The surface this binder is modeled to cover is a patch of helix and loop on a small, helical protein: greasy side chains sit in the middle, and positively charged ones, with a few polar and acidic neighbors, surround them. The target is a DNA-binding HTH domain-containing protein from an unclassified Acinetobacter, and the sequence shown may be only one domain of it. The binder is a nanobody, a single antibody domain that reaches its target mainly through three loops, CDR1, CDR2 and CDR3. Every structure and every effect on binding described here is computed from models, and none has been tested at the bench.

Target sequence: MNNSIVLRESDIDKAISSGVNVTKSLVQHLENVLIEKALIKAKGNQRLAAELIGMSRTKLGQRARQLAKCKTLEKSRDGY
Starting binder: EVQLQESGGGLVQAGGSLRLSCAASGSSVSDYYMGWYRQAPGKQREVVAVILSGDNTYYVDSVKGRFTISRDNAKNTVYLQMNSLKPEDTAVYYCNVLGYDPDNPPEWGKGTLVTVSS

Co-folded model of the target and the binder:
């Protein structure tokens, strides 16, 4: 079983070189993945999902609402 | 304070199909992750399907390949297309949001009954 998370330094280098907001493009993307996987693993239970990933229930709810508003983000997801 | 109403349930023969609807008011379905749940007699309510950002979907193993969750933002409605129905799919089906303000949790609706006869 692979328990590691892999973020290659070359991906970080590319993000910095592109002039993209690195914090938003990399850190928020990881949060997005964590929130969605946690909600699925918790079978829709937000309290349990928040516990699983160490996020407050309020922050998870706010971020999930932001992520669900998806029209612009969906069209630009290939750029992370 | 999104308000959700389920419909489309009924009696269907095994192997048949149904489409459930979850009509929303008060807020847009595009503002929420949405899920379908079901509760069979004597069992706990369980997730069946979830639609997340970018139309990413998740299904419980027992319905993969048979059920499809979708949404129509113009009609403010979420659907569950159920194909190849089996008697074990018999349950009351509910829709609800995921990722809500914990100080104002959403209420469960009355659901819509699906009965699959052999």
């Amino acid at each position: 079983m692979n328990n590691s998370i892999v973020l290659r330094e070359s991906d970080i280098d590319k993000a910095i070189s592109s002039g993209v907001n690195v914090t938003k493009s990399l850190v928020q993307h990881l949060e997005n993945v964590l929130i969605e996987k946690a909600l699925i693993k918790a079978k829709g239970n937000q309290r349990l999902a928040a516990e699983l990933i160490g996020m407050s229930r309020t922050k998870l709810g706010q971020r999930a609402r932001q992520l669900a508003k998806c029209k612009t983000l969906e069209k630009s997801r290939d750029g992370y | 304070e999104v308000q959700l109403q389920e419909s489309g349930g009924g009696l269907v023969q095994a192997g048949g199909s149904l489409r459930l609807s979850c009509a929303a008011s008060g807020s847009s379905v595009s503002d929420y992750y949405m899920g379908w749940y079901r509760q069979a007699p004597g069992k706990q309510r369980e997730v069946v399907a979830v639609i997340l950002s970018g139309d990413n979907t998740y299904y419980v193993d027992s319905v993969k390949g048979r059920f499809t969750i979708s949404r129509d933002n113009a009609k403010n409605t979420v659907y569950l297309q159920m194909n190849s129905l089996k008697p074990e799919d018999t349950a009351v089906y509910y829709c609800n949001v995921l990722g809500y303000d914990p100080d104002n949790p959403p209420e469960w609706g009355k659901g819509t009954l699906v009965t699959v006869s052999s």

Numbering runs sequentially along each chain. On the target, helices supply E36, L39, I40, Q46, R47, R57, A64, R65, L67, A68 and K69 to the patch, while loops supply K43, G44, N45, C70, K71 and K75. The model can't place the starting binder reliably, so its contacts are unknown. It is the first template, the design that each mutant is made from and compared with.

The first mutant carries Y32F and Y33N, two neighboring replacements in CDR1. For this binder, the pair is predicted to hinder binding, and the template stays. Y32F removes a hydroxyl and keeps the ring; Y33N swaps a ring for a small polar group. Neither the template nor the mutant has a reliable pose, so the contacts can't explain the result or divide it between the two.

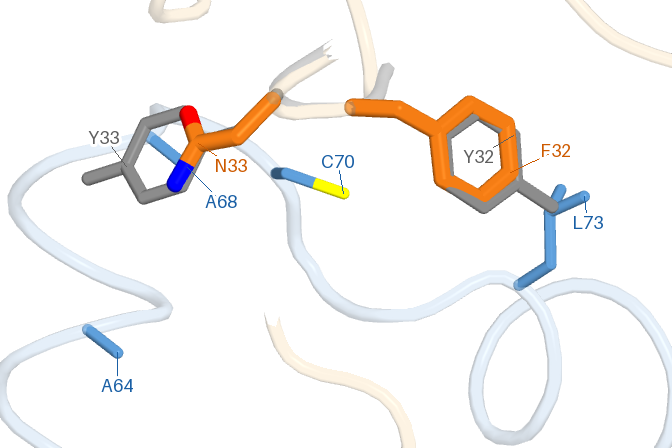
Close-up of Y32F and Y33N, with old side chains gray, new ones orange and target residues A64, A68, C70 and L73 blue. Throughout, dashed lines are the polar contacts of just the one model drawn; the text counts only contacts that most of the models share.

The next mutant carries L98F and P102D, both in CDR3. The target is predicted to associate more readily with it than with the template, so it becomes the new template. A dependable pose now appears. F98 packs against the target's L39, I40, K43 and G44, while D102 hydrogen-bonds to N45 and forms a salt bridge with R47. The negative charge of D102 probably suits the positive R47, though the two replacements can't be credited separately.

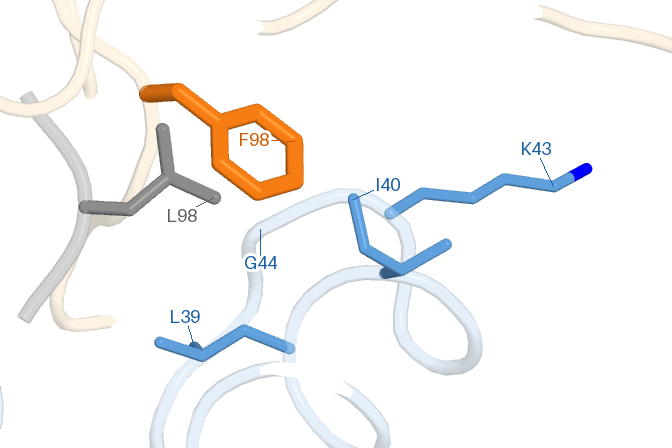
Close-up of L98F beside target residues L39, I40, K43 and G44.

Next come Y33V in CDR1 and L52H in CDR2. With both in place, the binder is predicted to fall far below the template, which is kept. In the template, Y33 hydrogen-bonds to the target's E36 and packs on E36, L39, L67 and A68, while L52 packs on E36 and I40. The mutant has no trustworthy pose in which to look for these contacts. Valine is smaller than tyrosine and has no polar group to offer E36, which may be part of the loss.

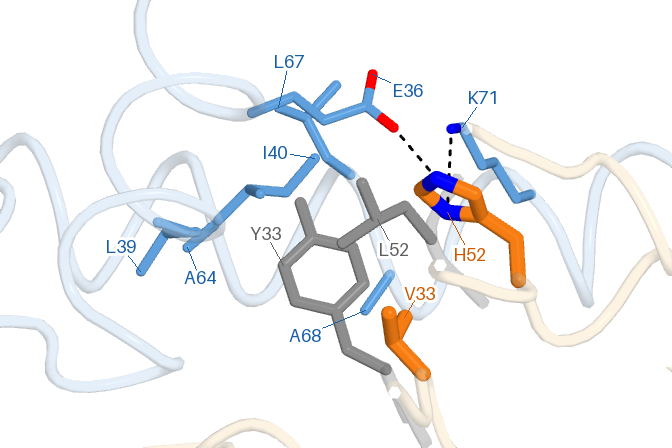
Close-up of Y33V and L52H near target residues E36, L39, I40 and L67.

Another mutant combines D31N and Y33H in CDR1 with Y100T in CDR3. Set against the template, it is predicted to be a much weaker binder, and the template stands. Before the change, D31 packs on the target's K69, Y33 holds its place over E36 and L39, and Y100 packs on G44 and N45 while its backbone hydrogen-bonds with the backbones of G44 and Q46. Afterward the pose is too uncertain to read. D31N also gives up a negative charge near a lysine, a plausible cost, but one of three changes made together.

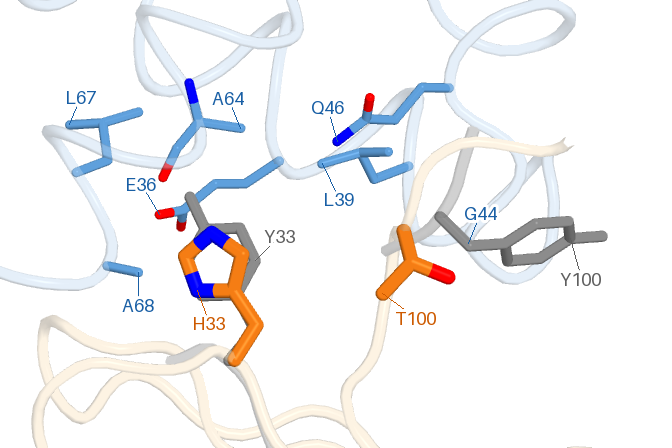
Close-up of Y33H and Y100T laid onto the earlier design's pose, near target residues E36, L39, G44 and Q46.

Y32K in CDR1 is now paired with F98T in CDR3. For this binder, the combination is predicted to hinder binding severely, so the template remains. Y32 had packed on the target's R65, and F98 on L39, I40, K43 and G44; the model gives no reliable replacement for either set of contacts. Y32K brings a positive charge toward the positive R65, which may well be unfavorable, though F98T also gives up a large aromatic ring.

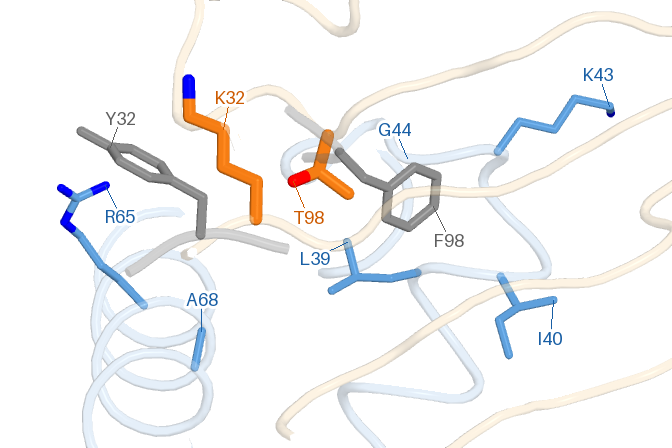
Close-up of Y32K and F98T near target residues R65, L39, I40 and K43.

The following mutant has D31Y in CDR1, G54Y in CDR2 and D102S in CDR3. The target is predicted to associate with it far less readily than with the template, which carries on unchanged. In the template, D31 packs on K69, G54 makes only marginal contact with C70 and K71, and D102 pairs with R47 and hydrogen-bonds to N45. The mutant's own contacts can't be determined. Serine has no charge with which to keep the salt bridge to R47, a likely contributor among the three.

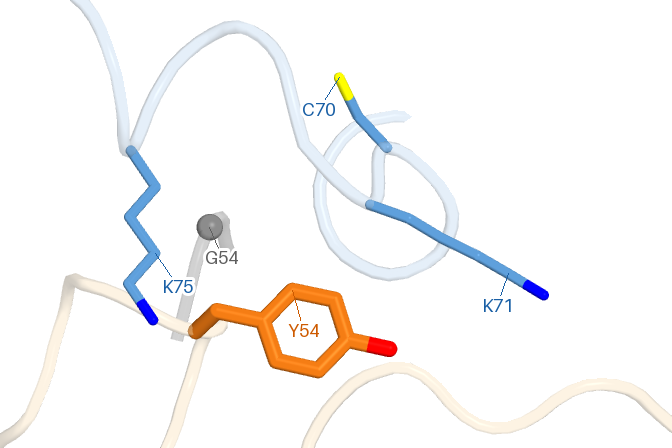
Close-up of G54Y laid onto the earlier design's pose, near target residues C70, K71 and K75.

F98W and Y100V, both in CDR3, come next. With them in place, the binder is predicted to underperform the template, which is retained. This time the pose can be read. W98 packs on the same four target residues as F98: L39, I40, K43 and G44. V100, however, only grazes G44 and Q46, where Y100 had packed on G44 and N45 and made backbone hydrogen bonds. Elsewhere, V50 loses its packing on I40, and D102 trades its hydrogen bond to N45 for one to the backbone of R47. The smaller valine probably accounts for some of the lost packing, but the pair was not tested apart.

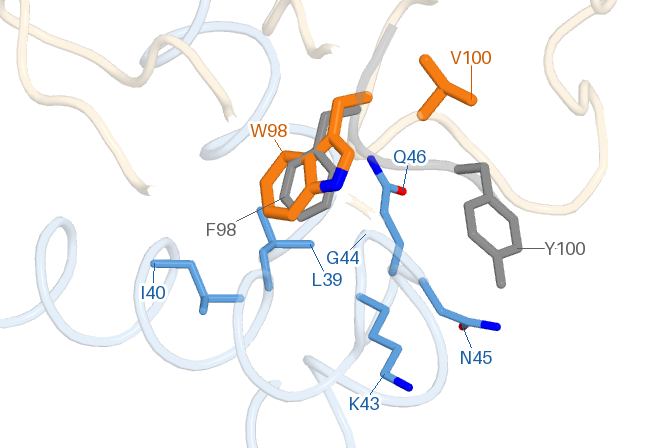
Close-up of F98W and Y100V near target residues L39, K43, G44 and N45.

S30D in CDR1 and V50I in CDR2 form the next mutant. Set against the template, it is predicted to be a far weaker binder, and the template is unchanged. S30 had only a light touch on the target's A68 and K69, while V50 packed on I40. The mutant's pose is unreliable, and the earlier contacts don't explain so large a drop: an acid near K69 looks reasonable on charge, and isoleucine is as greasy as valine.

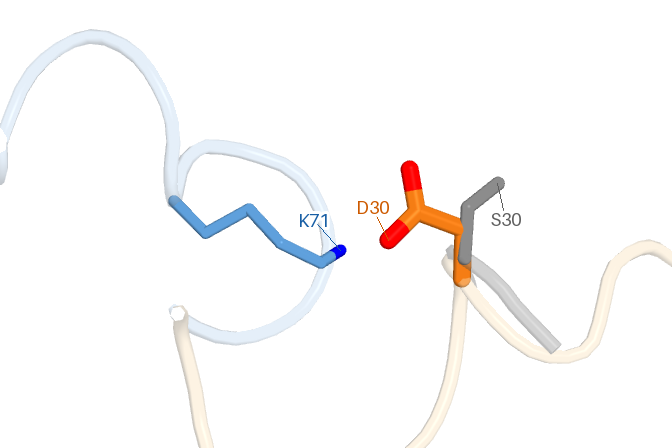
Close-up of S30D near target residue K71.

Now Y33N in CDR1 is joined by Y100W and D101S in CDR3. For this binder, the three together are predicted to hinder binding strongly, so the template holds. They replace Y33, with its hydrogen bond to E36 and its packing; Y100, which sits against G44 and N45; and D101, which forms a salt bridge with the target's R57. No dependable mutant pose shows what takes their place. D101S removes the charge that R57 had been paired with, a probable loss, though its share is unknown.

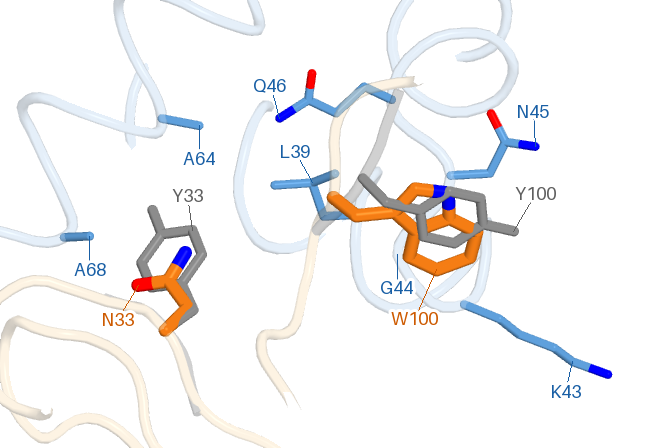
Close-up of Y33N and Y100W laid onto the earlier design's pose, near target residues L39, G44, N45 and Q46.

Y33M in CDR1 and D103Y in CDR3 follow. The target is predicted to associate much less readily with this mutant than with the template, which is kept. Y33 is the heavily engaged residue of the two, bonded to E36 and packed on L39, L67 and A68; D103 merely brushes R57. The mutant's contacts are unresolved. Methionine is greasy and fairly large but can't replace tyrosine's hydrogen bond to E36, which may matter here.

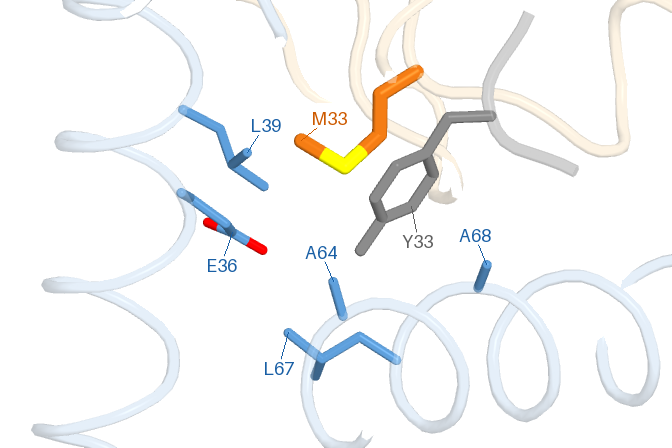
Close-up of Y33M near target residues E36, L39, L67 and A68.

The next three replacements are S30P in CDR1 and F98Y and Y100R in CDR3. With all of them in place, the binder is predicted to perform far worse than the template, which stays. S30 touches A68 and K69 only lightly, whereas F98 and Y100 are both well packed, the first on L39, I40, K43 and G44, the second on G44 and N45. The model offers no firm view of the new contacts. F98Y adds a polar hydroxyl to a ring that had rested partly on greasy L39 and I40, one possible cost among several.

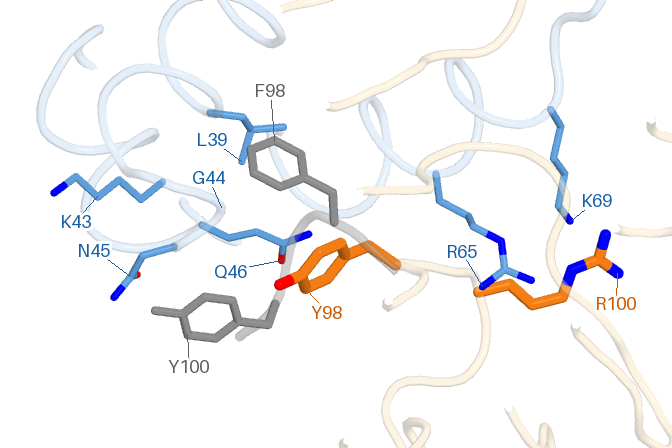
Close-up of F98Y and Y100R laid onto the earlier design's pose, near target residues L39, K43, G44 and N45.

D31Q and Y33E in CDR1 are then combined with F98V in CDR3. Set against the template, this mutant is predicted to be a much weaker binder, so nothing is carried forward. D31 had packed on K69, Y33 on a cluster that includes E36, and F98 on the L39 and I40 side of the patch. None of these contacts can be confirmed in the mutant. Y33E points to a charge problem, since it brings an acid to a position that had been in contact with the acidic E36.

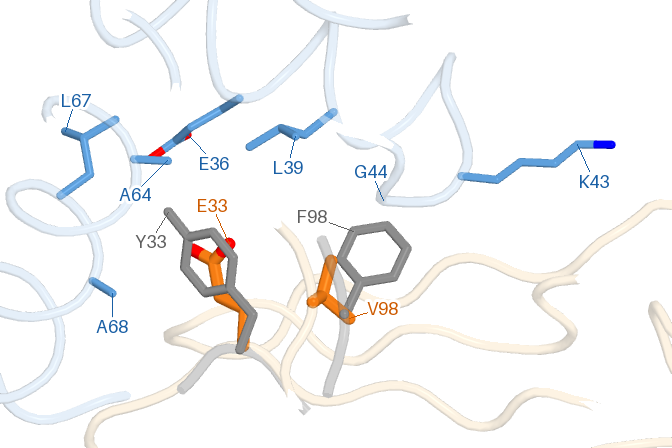
Close-up of Y33E and F98V near target residues E36, L39, K43 and L67.

Y32G and Y33W in CDR1 are tried with F98I in CDR3. For this binder, the set is predicted to hinder binding badly, and the template remains. Y32 had packed on R65, Y33 on E36, L39, L67 and A68, and F98 on L39, I40, K43 and G44. The mutant's pose is again unclear. Y33W keeps an aromatic ring, so loss of aromaticity at 33 can't be the reason; Y32G and F98I both shrink the side chain, which may reduce packing.

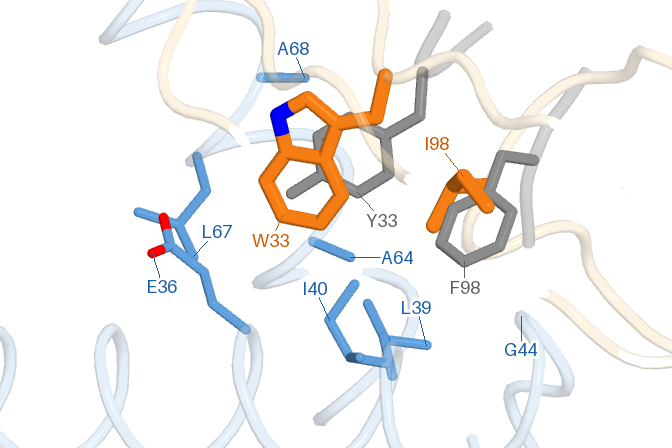
Close-up of Y33W and F98I near target residues E36, L39, I40 and L67.

A single replacement, G99L in CDR3, comes next. The target is predicted to associate more readily with this mutant than with the template, and it becomes the new template. G99 had only skimmed G44 and Q46; L99 packs on the target's L39 and A64, and the framework residue V47 now packs on K43. A greasy side chain probably suits the nonpolar L39 and A64. Because nothing else was changed, the predicted gain belongs to G99L.

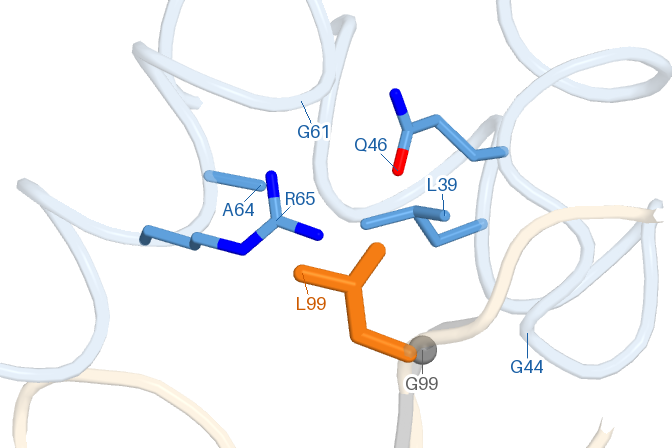
Close-up of G99L near target residues L39, G44, Q46 and A64.

S28I and Y32I in CDR1 are now added along with P106R in CDR3. With the three in place, the binder is predicted to outperform the template, and it takes over that role. The contacts hardly account for this. I28, like S28, has no lasting contact with the target; I32 grazes A68 just as Y32 did in this template; R106 gains only a faint touch on K43, which is also positive; and L99 even loses its packing on A64. The cause, and each replacement's share, remain open.

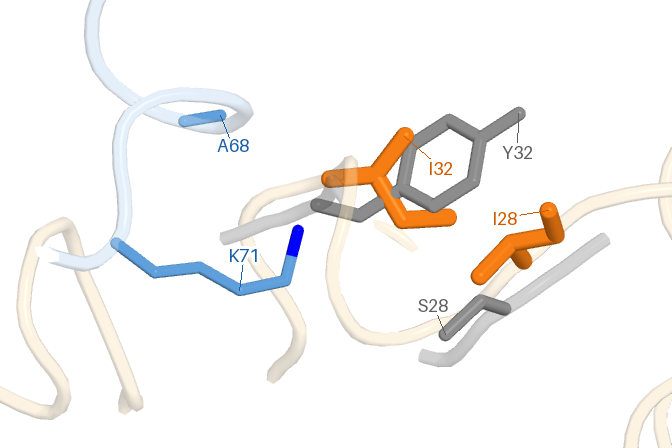
Close-up of S28I and Y32I near target residues A68 and K71.

Y58H in CDR2 and Y100L in CDR3 make up the next mutant. Set against the template, it is predicted to be a far weaker binder, and the template is not replaced. Y58 had packed on I40, and Y100 on G44 and N45, with its backbone bonded to those of G44 and Q46. The mutant's contacts can't be read with confidence. Y100L gives up an aromatic ring, which may weaken the packing, but Y58H changed at the same time.

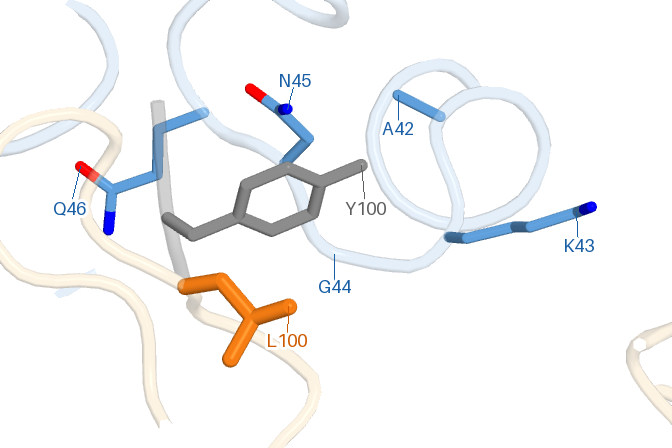
Close-up of Y100L near target residues K43, G44, N45 and Q46.

That was the last trial, so the best design is the template carrying S28I, Y32I, L98F, G99L, P102D and P106R. It is predicted to bind far better than the starting binder, through an interface modeled with moderate confidence.

Final binder: EVQLQESGGGLVQAGGSLRLSCAASGSIVSDIYMGWYRQAPGKQREVVAVILSGDNTYYVDSVKGRFTISRDNAKNTVYLQMNSLKPEDTAVYYCNVFLYDDDNPREWGKGTLVTVSS

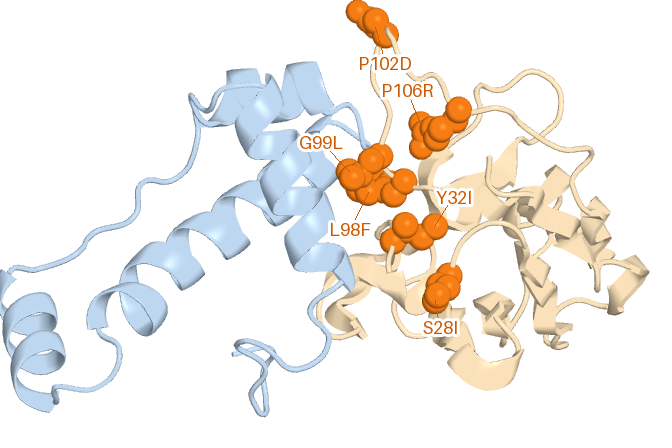
The whole final complex, with the target pale blue, the binder pale orange and the side chains that differ from the start shown as orange spheres.

What the predictions favor is a greasy center with charges placed around it. In CDR3, they favor F98 over L39, I40, K43 and G44: every other side chain tried there after F98 came in a losing combination, including tryptophan, which kept the same contacts. Beside it, leucine at 99 has the clearest support, having been tested alone. Y100 is best left as tyrosine, since threonine, valine, tryptophan, arginine and leucine all appeared in weaker mutants, though never alone.

In CDR1, Y33 looks like the anchor, joining a hydrogen bond to E36 with packing on L39, L67 and A68. Small, polar, acidic, greasy and even aromatic substitutes all came in losing sets. Position 32 seems more forgiving, as isoleucine was part of a winning set. In CDR2, V50, L52 and Y58 supply packing on I40, while S53 hydrogen-bonds to E36 and the backbone of G54 to K75; changes at 50, 52, 54 and 58 all accompanied predicted losses.

Around the edge, the target's basic residues call for acids: D102 pairs with R47, and D31 with K71. The predictions advise against removing those acids, bringing an acid up to E36 or a positive charge up to R65, and trimming the side chains at 98 and 100. Most of these lessons rest on replacements made together, so each is best treated as a lead to test one change at a time.